# Reading a Nanobody Interface on the GTP-Binding Protein EngB

The target is a putative GTP-binding protein, EngB, from the archaeon Methanothrix; the sequence here may be one domain of it. The binder is a nanobody, a single antibody domain that usually grips its target with three loops, CDR1, CDR2 and CDR3. Both chains are numbered sequentially from their first residue. No binder described here has been made or tested: the structures are models, and every effect on binding is a prediction.

Target sequence: MSKEVVLIGRSNVGKSTLFWELTGKKVPIGKRPGITQYPFKTKVGNVFYVDMPGYGFMFRTTKADQEKTKDLIVHYFEEHAREILLAVQVIDAASFLDIADRWEGRGEVPMEIELWEFLDDLGLDSVLAANKMDRIAKQDRDGALDLICERLGMLPPWTQWQDRVAPISAKRGQIEPLRAVISRKVAVA

Starting nanobody: QVQLVESGGGLVQPGGSLRLSCAASGFTVSTYSFAWFRQAPGKEREGVSWLLKNGGITTYVDSVKDRFTISRHNANNTVYLQMNMLKPEDTAIYYCAARERGFGFSDSDSYDYWGQGTQVTVSS

The predicted pose of the binder on its target:
Amino acid sequence: MSKEVVLIGRSNVGKSTLFWELTGKKVPIGKRPGITQYPFKTKVGNVFYVDMPGYGFMFRTTKADQEKTKDLIVHYFEEHAREILLAVQVIDAASFLDIADRWEGRGEVPMEIELWEFLDDLGLDSVLAANKMDRIAKQDRDGALDLICERLGMLPPWTQWQDRVAPISAKRGQIEPLRAVISRKVAVA
Amino acid sequence: QVQLVESGGGLVQPGGSLRLSCAASGFTVSTYSFAWFRQAPGKEREGVSWLLKNGGITTYVDSVKDRFTISRHNANNTVYLQMNMLKPEDTAIYYCAARERGFGFSDSDSYDYWGQGTQVTVSS
């Protein structure tokens, strides 16, 4: 039975690069206003990899466009919940905390926190792909991951969550923690 | 009948503390996400703190971070807002709101249930 591994995340977190590393396929990129972005799907082995449209700081997007993208994402996950083997939420580990603080400075709940809660509410297996670890000094990486975990309701140390948190650097091809989570989910499917 | 009832407001000096309660009836607090909103005279209602249903995730606006704590007590079906180091700027009517699921926790129009509000006045 074919199952889906679905990638989701804010624009510019390296999700496209990660999709390439997992599948060998490039995600089509639309730049023109008014072009509806749709999930891009490709098969690798017995699993479909799905790249969802990015949310948040998209170039030349309005609040209405951001809500439309959010609605598309919500509907996809609700409609495909039985087919989704794993949801991969991609974040930029180097900027996540600053972005979350900026949203709270505006009196808003950070979108990454809402999405993490939403995936859990649907009962989906999910993993956080903490991307761009190469931008964090090695001695600071555990501390950064601990803080990210706390913001998402996971008590430190982050290392107790290795089935839920995968530190990676997609740009450098260093994605083995994520491949390990995906492989375990595929093996039991 | 579903109800949210706030209590614990009052007059307090700057630097003081108050604990607001939001007692729920007609549903179980563990199945809902909660928020505290506040509205000062002549100002728009603003979000203060959120307690998300799953994982117990909490978040706060910057102006109350490290001073306010939202919590849930399932045994008495109540959500709390502990407010410490209160400032005159915290003076407002505080409202408890609940919703079951979904996105849009910051949007006050997305909440299904609201309390009547409780007044907090911080005055020297």
């Amino acid at each position: 039975m074919s199952k889906e591994v679905v990638l989701i995340g804010r624009s510019n977190v390296g999700k496209s690069t990660l999709f390439w590393e997992l599948t060998g396929k490039k995600v089509p990129i639309g730049k023109r206003p008014g072009i509806t972005q749709y999930p891009f799907k490709t098969k690798v082995g017995n699993v479909f990899y799905v790249d969802m449209p990015g949310y948040g700081f998209m170039f030349r997007t309005t609040k209405a466009d951001q809500e439309k993208t959010k609605d598309l994402i919500v509907h996809y996950f609700e409609e495909h919940a039985r087919e989704i083997l794993l949801a991969v939420q991609v974040i930029d580990a180097a900027s996540f905390l600053d972005i979350a603080d900026r949203w709270e400075g505006r009196g808003e709940v950070p979108m990454e926190i809402e999405l993490w809660e939403f995936l859990d509410d649907l009962g989906l297996d999910s993993v956080l792909a903490a991307n761009k670890m190469d931008r964090i000094a090695k001695q600071d990486r555990d501390g950064a991951l601990d803080l990210i975990c706390e913001r998402l309701g996971m008590l430190p140390p982050w290392t107790q969550w290795q089935d839920r948190v995968a530190p990676i650097s997609a740009k450098r091809g260093q994605i083995e923690p994520l491949r390990a989570v995906i492989s375990r989910k595929v093996a039991v499917a | 009948q579903v109800q949210l009832v706030e209590s614990g407001g009052g007059l307090v000096q700057p630097g003081g503390s108050l604990r607001l309660s939001c007692a729920a009836s007609g549903f179980t607090v563990s199945t809902y996400s909660f928020a505290w909103f506040r509205q000062a005279p002549g100002k728009e209602r603003e979000g203060v703190s959120w307690l998300l249903k799953n994982g117990g995730i909490t978040t706060y606006v910057d102006s109350v971070k490290d001073r306010f704590t939202i919590s849930r007590h399932n045994a008495n079906n109540t959500v709390y807002l502990q407010m410490n180091m209160l400032k005159p700027e915290d003076t407002a009517i505080y409202y408890c709101a609940a919703r079951e699921r979904g996105f849009g926790f910051s949007d006050s129009d997305s909440y299904d249930y609201w309390g009547q509000g409780t007044q907090v006045t911080v005055s020297s």

## The site on the target

The modelled site is mostly helical, with a loop running through G107, E108, V109 and P110. Two characters mix here. Acidic residues are plentiful: E104, E108, E114, E117, D120 and D121. Between them lie greasy or aromatic ones: V109, I113, L115, W116 and F118. A few basic residues, such as K70 and R164, sit among them.

In the starting design, CDR3 lays F103 against K70, V74, E114, L115 and F118, while F105 covers V109 and E114. CDR2 sets L52 and N54 on E117 and points K53 at D121. Each variant below changes the running best, which at first is this starting design.

## CDR3's aromatic residue and the CDR1 edge

What does F105L do to the binder's predicted affinity for the target? F105 is in CDR3, where it packs on the target's V109 and E114, and its backbone hydrogen-bonds to E114.

Result: It is predicted to lower it, so F105 stays. The model gives no reliable placement for L105, so there are no new contacts to read. Leucine is greasy but lacks the flat aromatic ring, which may be what this spot misses.

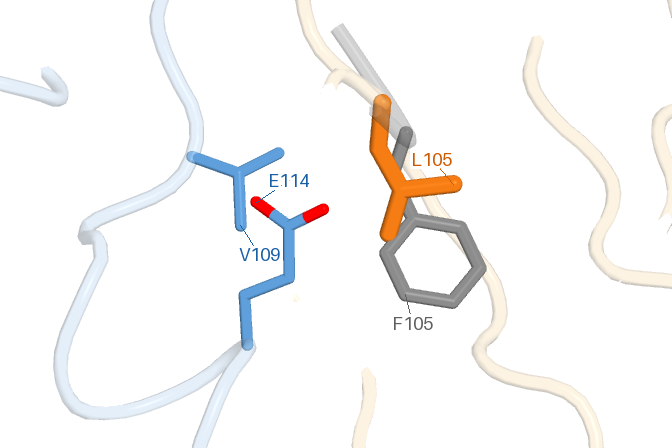
Close-up of F105L, with the old side chain gray, the new one orange, and the target's V109 and E114 blue. Here and below, any dashes link polar atoms that lie close in one sampled model; the discussion ignores those that don't recur across predictions.

What is the expected affinity change for the S33N variant? S33 is in CDR1, at the rim of the interface, and makes only slight contact with the target's E117.

Result: A decrease, by prediction, and the running best is unchanged. N33 has no dependable modelled position. Asparagine is bulkier than serine, so crowding is possible, but the contacts do not settle the matter.

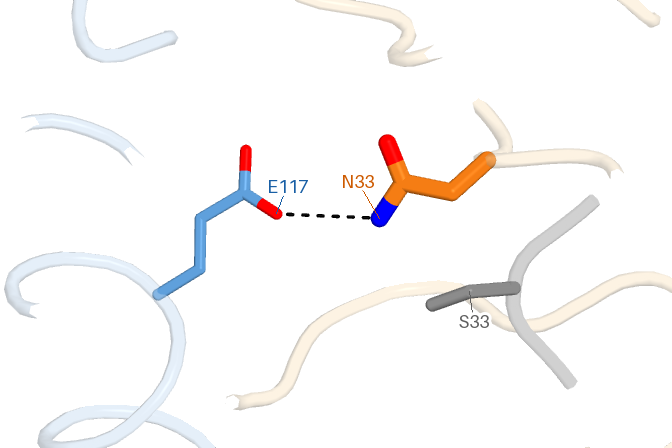
Close-up of S33N beside the target's E117.

## CDR2 over the helix

Which better describes the G55L variant: a stronger predicted binder than the running best, or a weaker one? G55 is in CDR2 and, having no side chain, only grazes the target's E117 and G153.

Result: A stronger binder, according to the prediction, and G55L is carried forward. L55 now packs on W116 and D120, and its backbone hydrogen-bonds to E117. The likely reason is simple: a greasy side chain covers surface that glycine leaves bare.

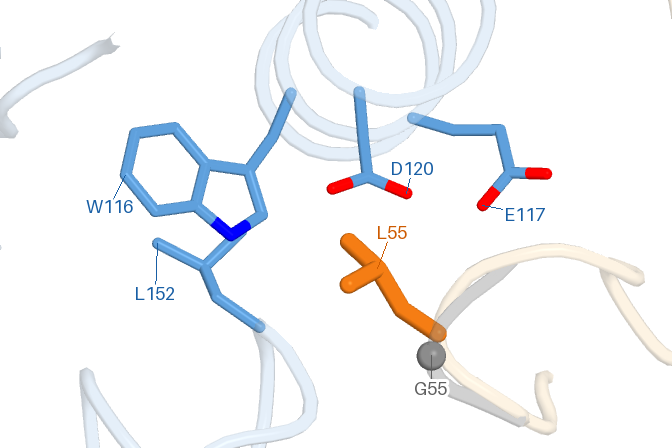
Close-up of G55L with the target's W116, E117, D120 and L152.

## CDR3 in the greasy patch

Is the F103L variant worth synthesizing if my goal is tighter predicted binding? F103, in CDR3, packs on the target's V74, E114, L115 and F118.

Result: No, it probably binds much worse, and F103 stays. L103 is not confidently placed. Leucine is smaller than phenylalanine, so it may fill this patch less well here.

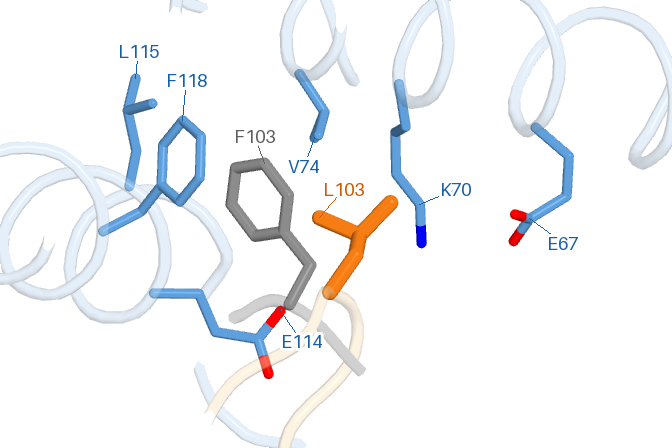
Close-up of F103L, laid onto the earlier design's pose, with the target's E67, K70, V74, E114, L115 and F118.

## CDR2 and CDR3 together

What does N54G/L55G do to the binder's predicted affinity? Both mutations are in CDR2. N54 packs on the target's E117, D120 and D121, with hydrogen bonds to E117 and D121; L55 packs on W116 and D120.

Result: It is predicted to lower it sharply, so both residues stay. Neither glycine has a reliable modelled position. L55G by itself would only undo the earlier gain; the size of the drop hints that losing asparagine's polar side chain also costs something.

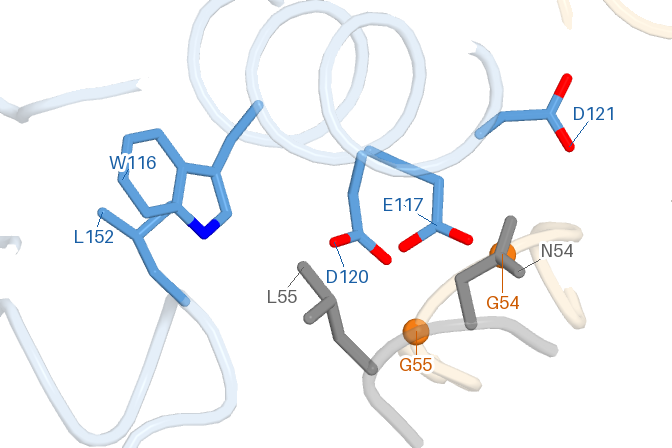
Close-up of N54G/L55G with the target's W116, E117, D120, D121 and L152.

What is the expected affinity change for the L52F/E100L/F105Y variant? L52, in CDR2, packs on the target's E117. E100, in CDR3, lies near D121 with little contact. F105 packs on V109, E114 and E117.

Result: A large decrease, by prediction; the running best is kept. No replacement is placed with confidence, and three simultaneous mutations cannot be told apart. One possibility is that the larger ring at 52 fits poorly.

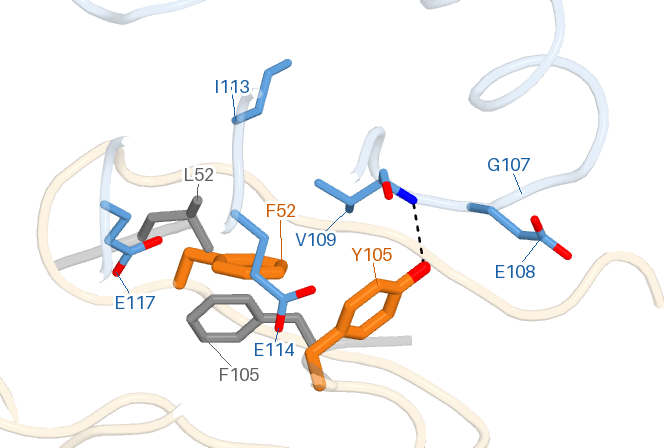
Close-up of L52F and F105Y with the target's G107, E108, V109, I113, E114 and E117.

Which better describes the S106F variant: a stronger predicted binder or a weaker one? S106, in CDR3, packs on the target's E108, and its side chain hydrogen-bonds to the backbone of V109.

Result: A weaker one, as predicted, so S106 stays. The whole binder shifts to a different pose, in which F106 holds no lasting contact with the target. Phenylalanine's side chain cannot form serine's hydrogen bond, and its bulk may not fit here.

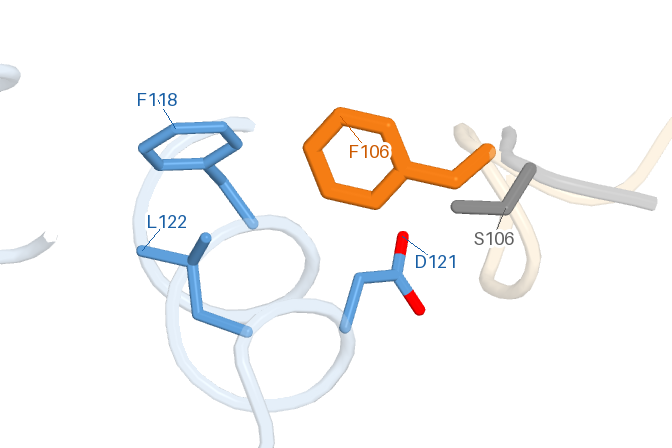
Close-up of S106F, with the old binder laid onto the new pose, showing the target's F118, D121 and L122.

Is the N54P variant worth synthesizing for tighter predicted binding? N54 still has its CDR2 role, packing on the target's E117, D120 and D121 and hydrogen-bonding to E117 and D121.

Result: No, it probably binds much worse, and N54 remains. P54 lacks a trustworthy modelled position. Proline is rigid and has no polar side chain to replace asparagine's, which may explain the drop.

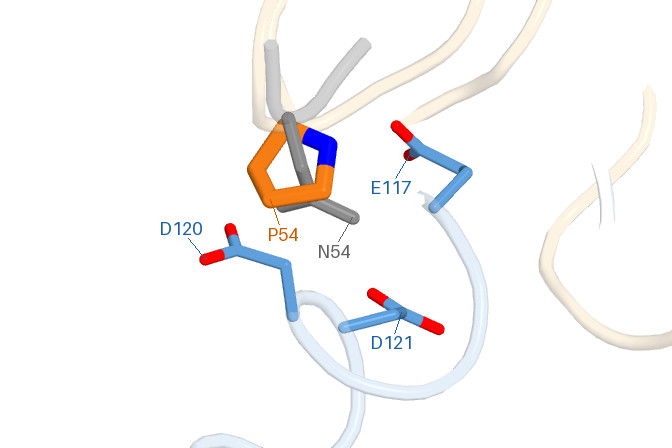
Close-up of N54P with the target's E117, D120 and D121.

What does I57V/F103L/S106N do to predicted affinity? I57, in CDR2, packs on the target's I113 and L152. In CDR3, F103 packs on V74, E114, L115 and F118, while S106 packs on E108 and hydrogen-bonds to V109's backbone.

Result: It is predicted to raise it, and all three mutations are carried forward. V57 keeps L152, L103 keeps E114 and F118, and N106 packs on both E108 and V109 while preserving the hydrogen bond. Some contacts elsewhere are lost. F103L alone was predicted to be much weaker, so its effect seems to depend on its neighbors, though the contacts do not show how.

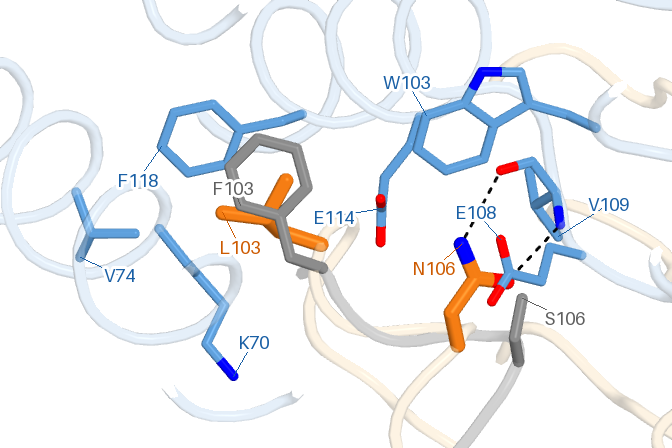
Close-up of F103L and S106N with the target's K70, V74, W103, E108, V109, E114 and F118.

What is the expected affinity change for the L52D/K53Q/G102V variant? In CDR2, L52 packs on the target's E117 and K53 forms a salt bridge with D121. In CDR3, G102 makes backbone hydrogen bonds to F118 and D121.

Result: A large decrease, by prediction, and none of the three is kept. Their new positions are unreliable. The mutations add a negative charge and remove a positive one beside acidic residues, a plausible source of trouble, though G102V may contribute.

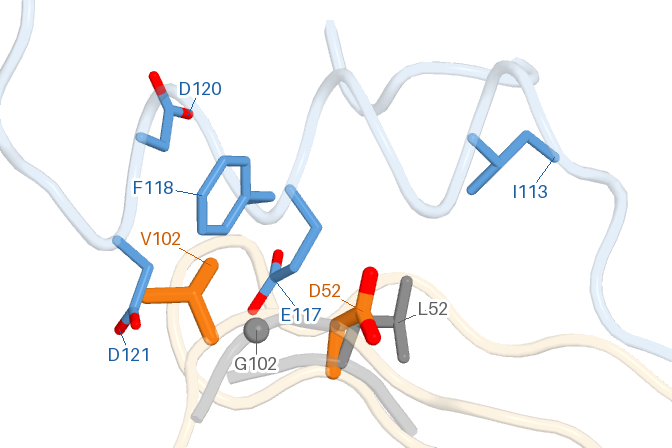
Close-up of L52D and G102V, laid onto the earlier design's pose, with the target's I113, E117, F118, D120 and D121.

Which better describes the L55R/G102A variant: a stronger predicted binder than the running best, or a weaker one? L55, in CDR2, packs on the target's W116, E117 and L152, with a backbone hydrogen bond to E117. G102, in CDR3, holds F118 and D121 through its backbone.

Result: A much stronger binder, by prediction, and both mutations are carried forward. R55 forms a salt bridge with D120 and packs on G153, despite sitting near the like-charged R164. A102 packs on E114, E117 and F118 and keeps its backbone bond to D121. Arginine's charge suits this acidic surface, but the two mutations' shares cannot be separated.

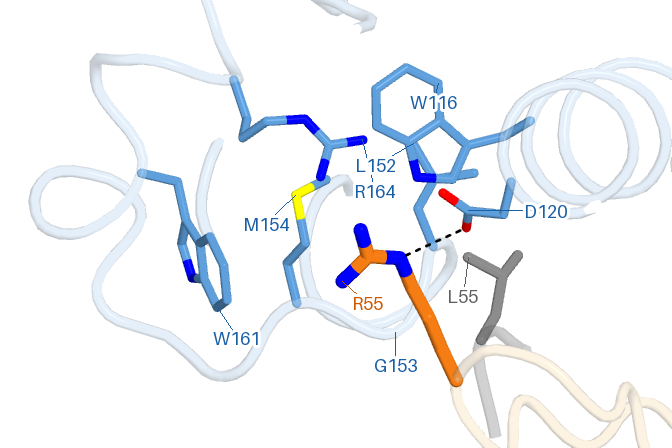
Close-up of L55R with the target's W116, D120, L152, G153, M154, W161 and R164.

## The CDR3 turn and its neighbors

Is the G104S/N106S variant worth synthesizing for tighter predicted binding? Both positions are in CDR3. G104's backbone hydrogen-bonds to the target's E114; N106 packs on E108 and V109 and hydrogen-bonds to V109's backbone.

Result: No, it probably binds much worse, so G104 and N106 stay. S104 gains a hydrogen bond to K70, but S106 no longer packs on V109, and nearby L103 loses Y55 and its backbone bond to E114. The added side chain at 104 may disturb the loop.

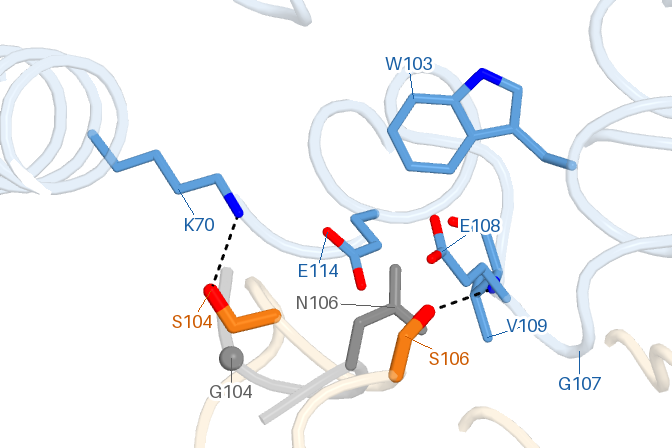
Close-up of G104S and N106S with the target's K70, W103, G107, E108, V109 and E114.

What does L52Y do to the binder's predicted affinity? L52 is the CDR2 residue packing on the target's E117.

Result: It is predicted to lower it greatly, and L52 stays. Y52 actually touches more, packing on V109, I113 and E117. Yet K53 loses its backbone bond to E117, and N54 loses its packing on E117 and its hydrogen bond to D121. The larger ring may displace its neighbors.

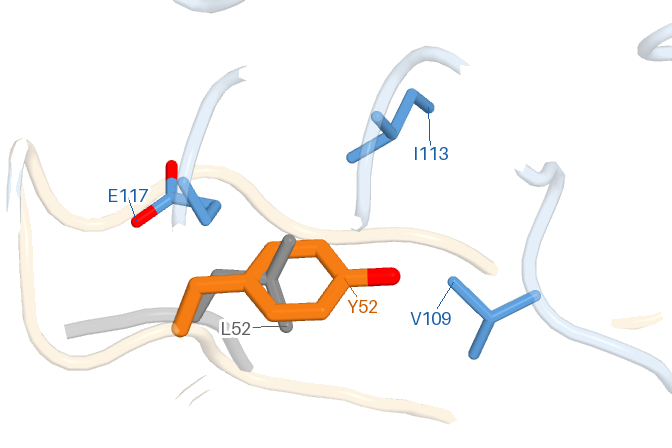
Close-up of L52Y with the target's V109, I113 and E117.

What is the expected affinity change for the T59Q/L103E/N106D variant? T59, in CDR2, lightly touches the target's E104, V109, P110 and I113. In CDR3, L103 packs on Y55, K70, E114, L115 and F118, and N106 on E108 and V109.

Result: A large decrease, by prediction; the running best is unchanged. None of the new residues is placed reliably. Two new negative charges close to E114 and E108 probably repel, though T59Q could matter too.

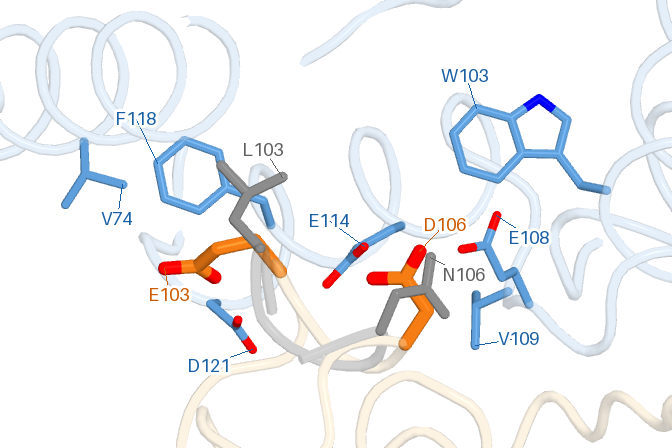
Close-up of L103E and N106D, laid onto the earlier design's pose, with the target's V74, W103, E108, V109, E114, F118 and D121.

Which better describes the V57Y/T59D/L103P variant: a stronger predicted binder or a weaker one? V57 packs on the target's L152, T59 lies lightly near E104, and L103 fills the greasy patch, with a backbone bond to E114.

Result: A much weaker one, as predicted, so all three old residues stay. The model cannot settle the replacements. A negative charge at 59, near E104, is one likely problem among several.

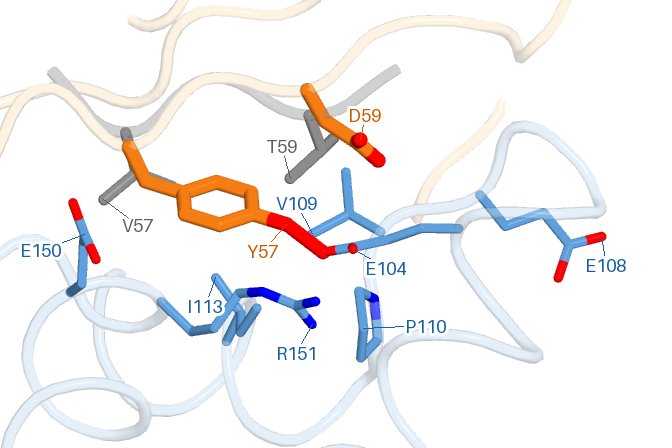
Close-up of V57Y and T59D with the target's E104, E108, V109, P110, I113, E150 and R151.

Is the L103F/N106S/D107E variant worth synthesizing for tighter predicted binding? All three positions are in CDR3. L103 packs on the target's Y55, K70, E114, L115 and F118, N106 on E108 and V109, and D107 has no stable contact.

Result: No, it probably binds much worse, and the running best is kept. E107 gains a salt bridge with the target's K63. F103, however, loses Y55, K70 and the backbone bond to E114, and S106 loses its packing on V109. The bulkier ring may no longer suit this version of the loop.

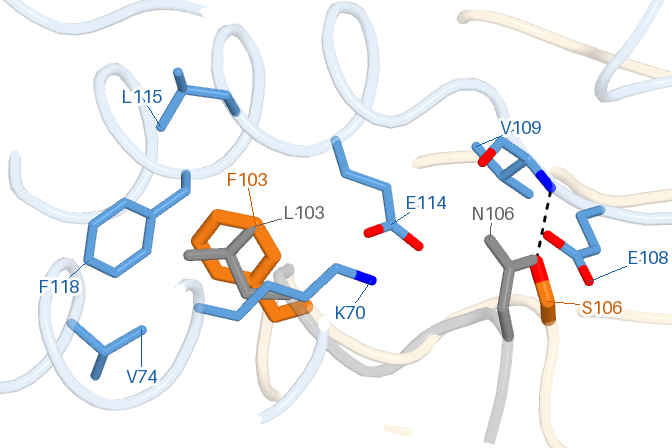
Close-up of L103F and N106S with the target's K70, V74, E108, V109, E114, L115 and F118.

What does R55N/R101E/N106S do to predicted affinity? R55, in CDR2, has a salt bridge with the target's D120; R101, in CDR3, has one with E78; N106 packs on E108 and V109.

Result: It is predicted to lower it greatly, so all three residues stay. No new side chain has a dependable position. Two positive charges vanish and a negative one arrives near E78, which probably hurts.

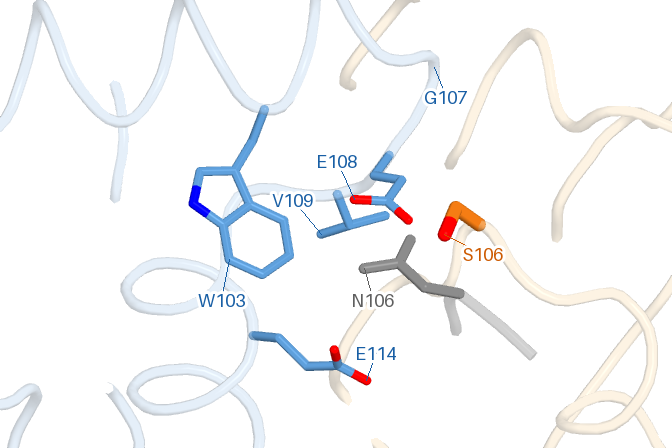
Close-up of N106S, laid onto the earlier design's pose, with the target's W103, G107, E108, V109 and E114.

## The whole interface

The overall best is the L55R/G102A variant, predicted to bind much more strongly than the starting design. It differs from the start by G55R, I57V, G102A, F103L and S106N.

Final nanobody: QVQLVESGGGLVQPGGSLRLSCAASGFTVSTYSFAWFRQAPGKEREGVSWLLKNRGVTTYVDSVKDRFTISRHNANNTVYLQMNMLKPEDTAIYYCAARERALGFNDSDSYDYWGQGTQVTVSS

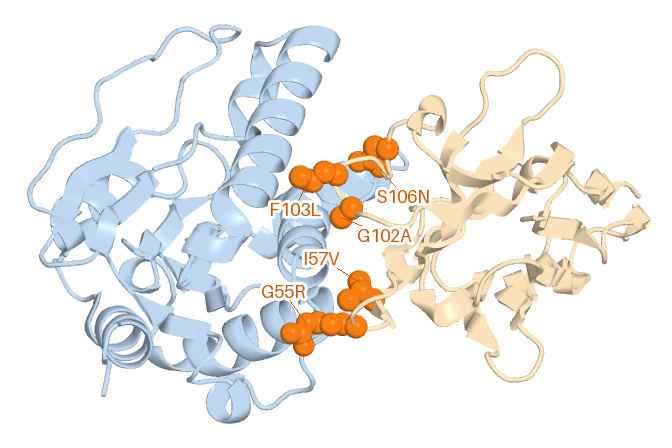
The whole final complex, with the target pale blue, the binder pale orange, and the side chains that differ from the start shown as orange spheres.

## What this target wants from a binder

The predictions favor a binder that answers both characters of the site. For the acidic side, they favor positive charge: K53 facing D121, R55 facing D120, K65 facing E104 and R101 facing E78. Position 55 is the clearest place to add reach, since leucine alone improves on glycine; arginine looks better still, though it arrived with G102A. Variants adding negative charge at 52, 59, 101, 103 or 106 all fare much worse, always alongside other mutations.

For the greasy side, position 103 wants a hydrophobic residue, but whether phenylalanine or leucine suits seems to depend on the rest of the loop. Position 105 favors phenylalanine over leucine; tyrosine was tried only in company. Position 52 favors leucine, with tyrosine alone predicted much weaker. Valine serves at 57, where tyrosine was part of a failing set.

Elsewhere, keep things small or polar. N54 looks hard to replace, and proline there is especially unfavorable. Position 106 suits a small polar residue, not phenylalanine; asparagine appears in the best design, but its edge over serine is never isolated. Small residues seem safest at 102 and 104, and serine is preferred to asparagine at 33. Above all, judge a mutation by what its neighbors keep, because new contacts alone do not ensure a better prediction.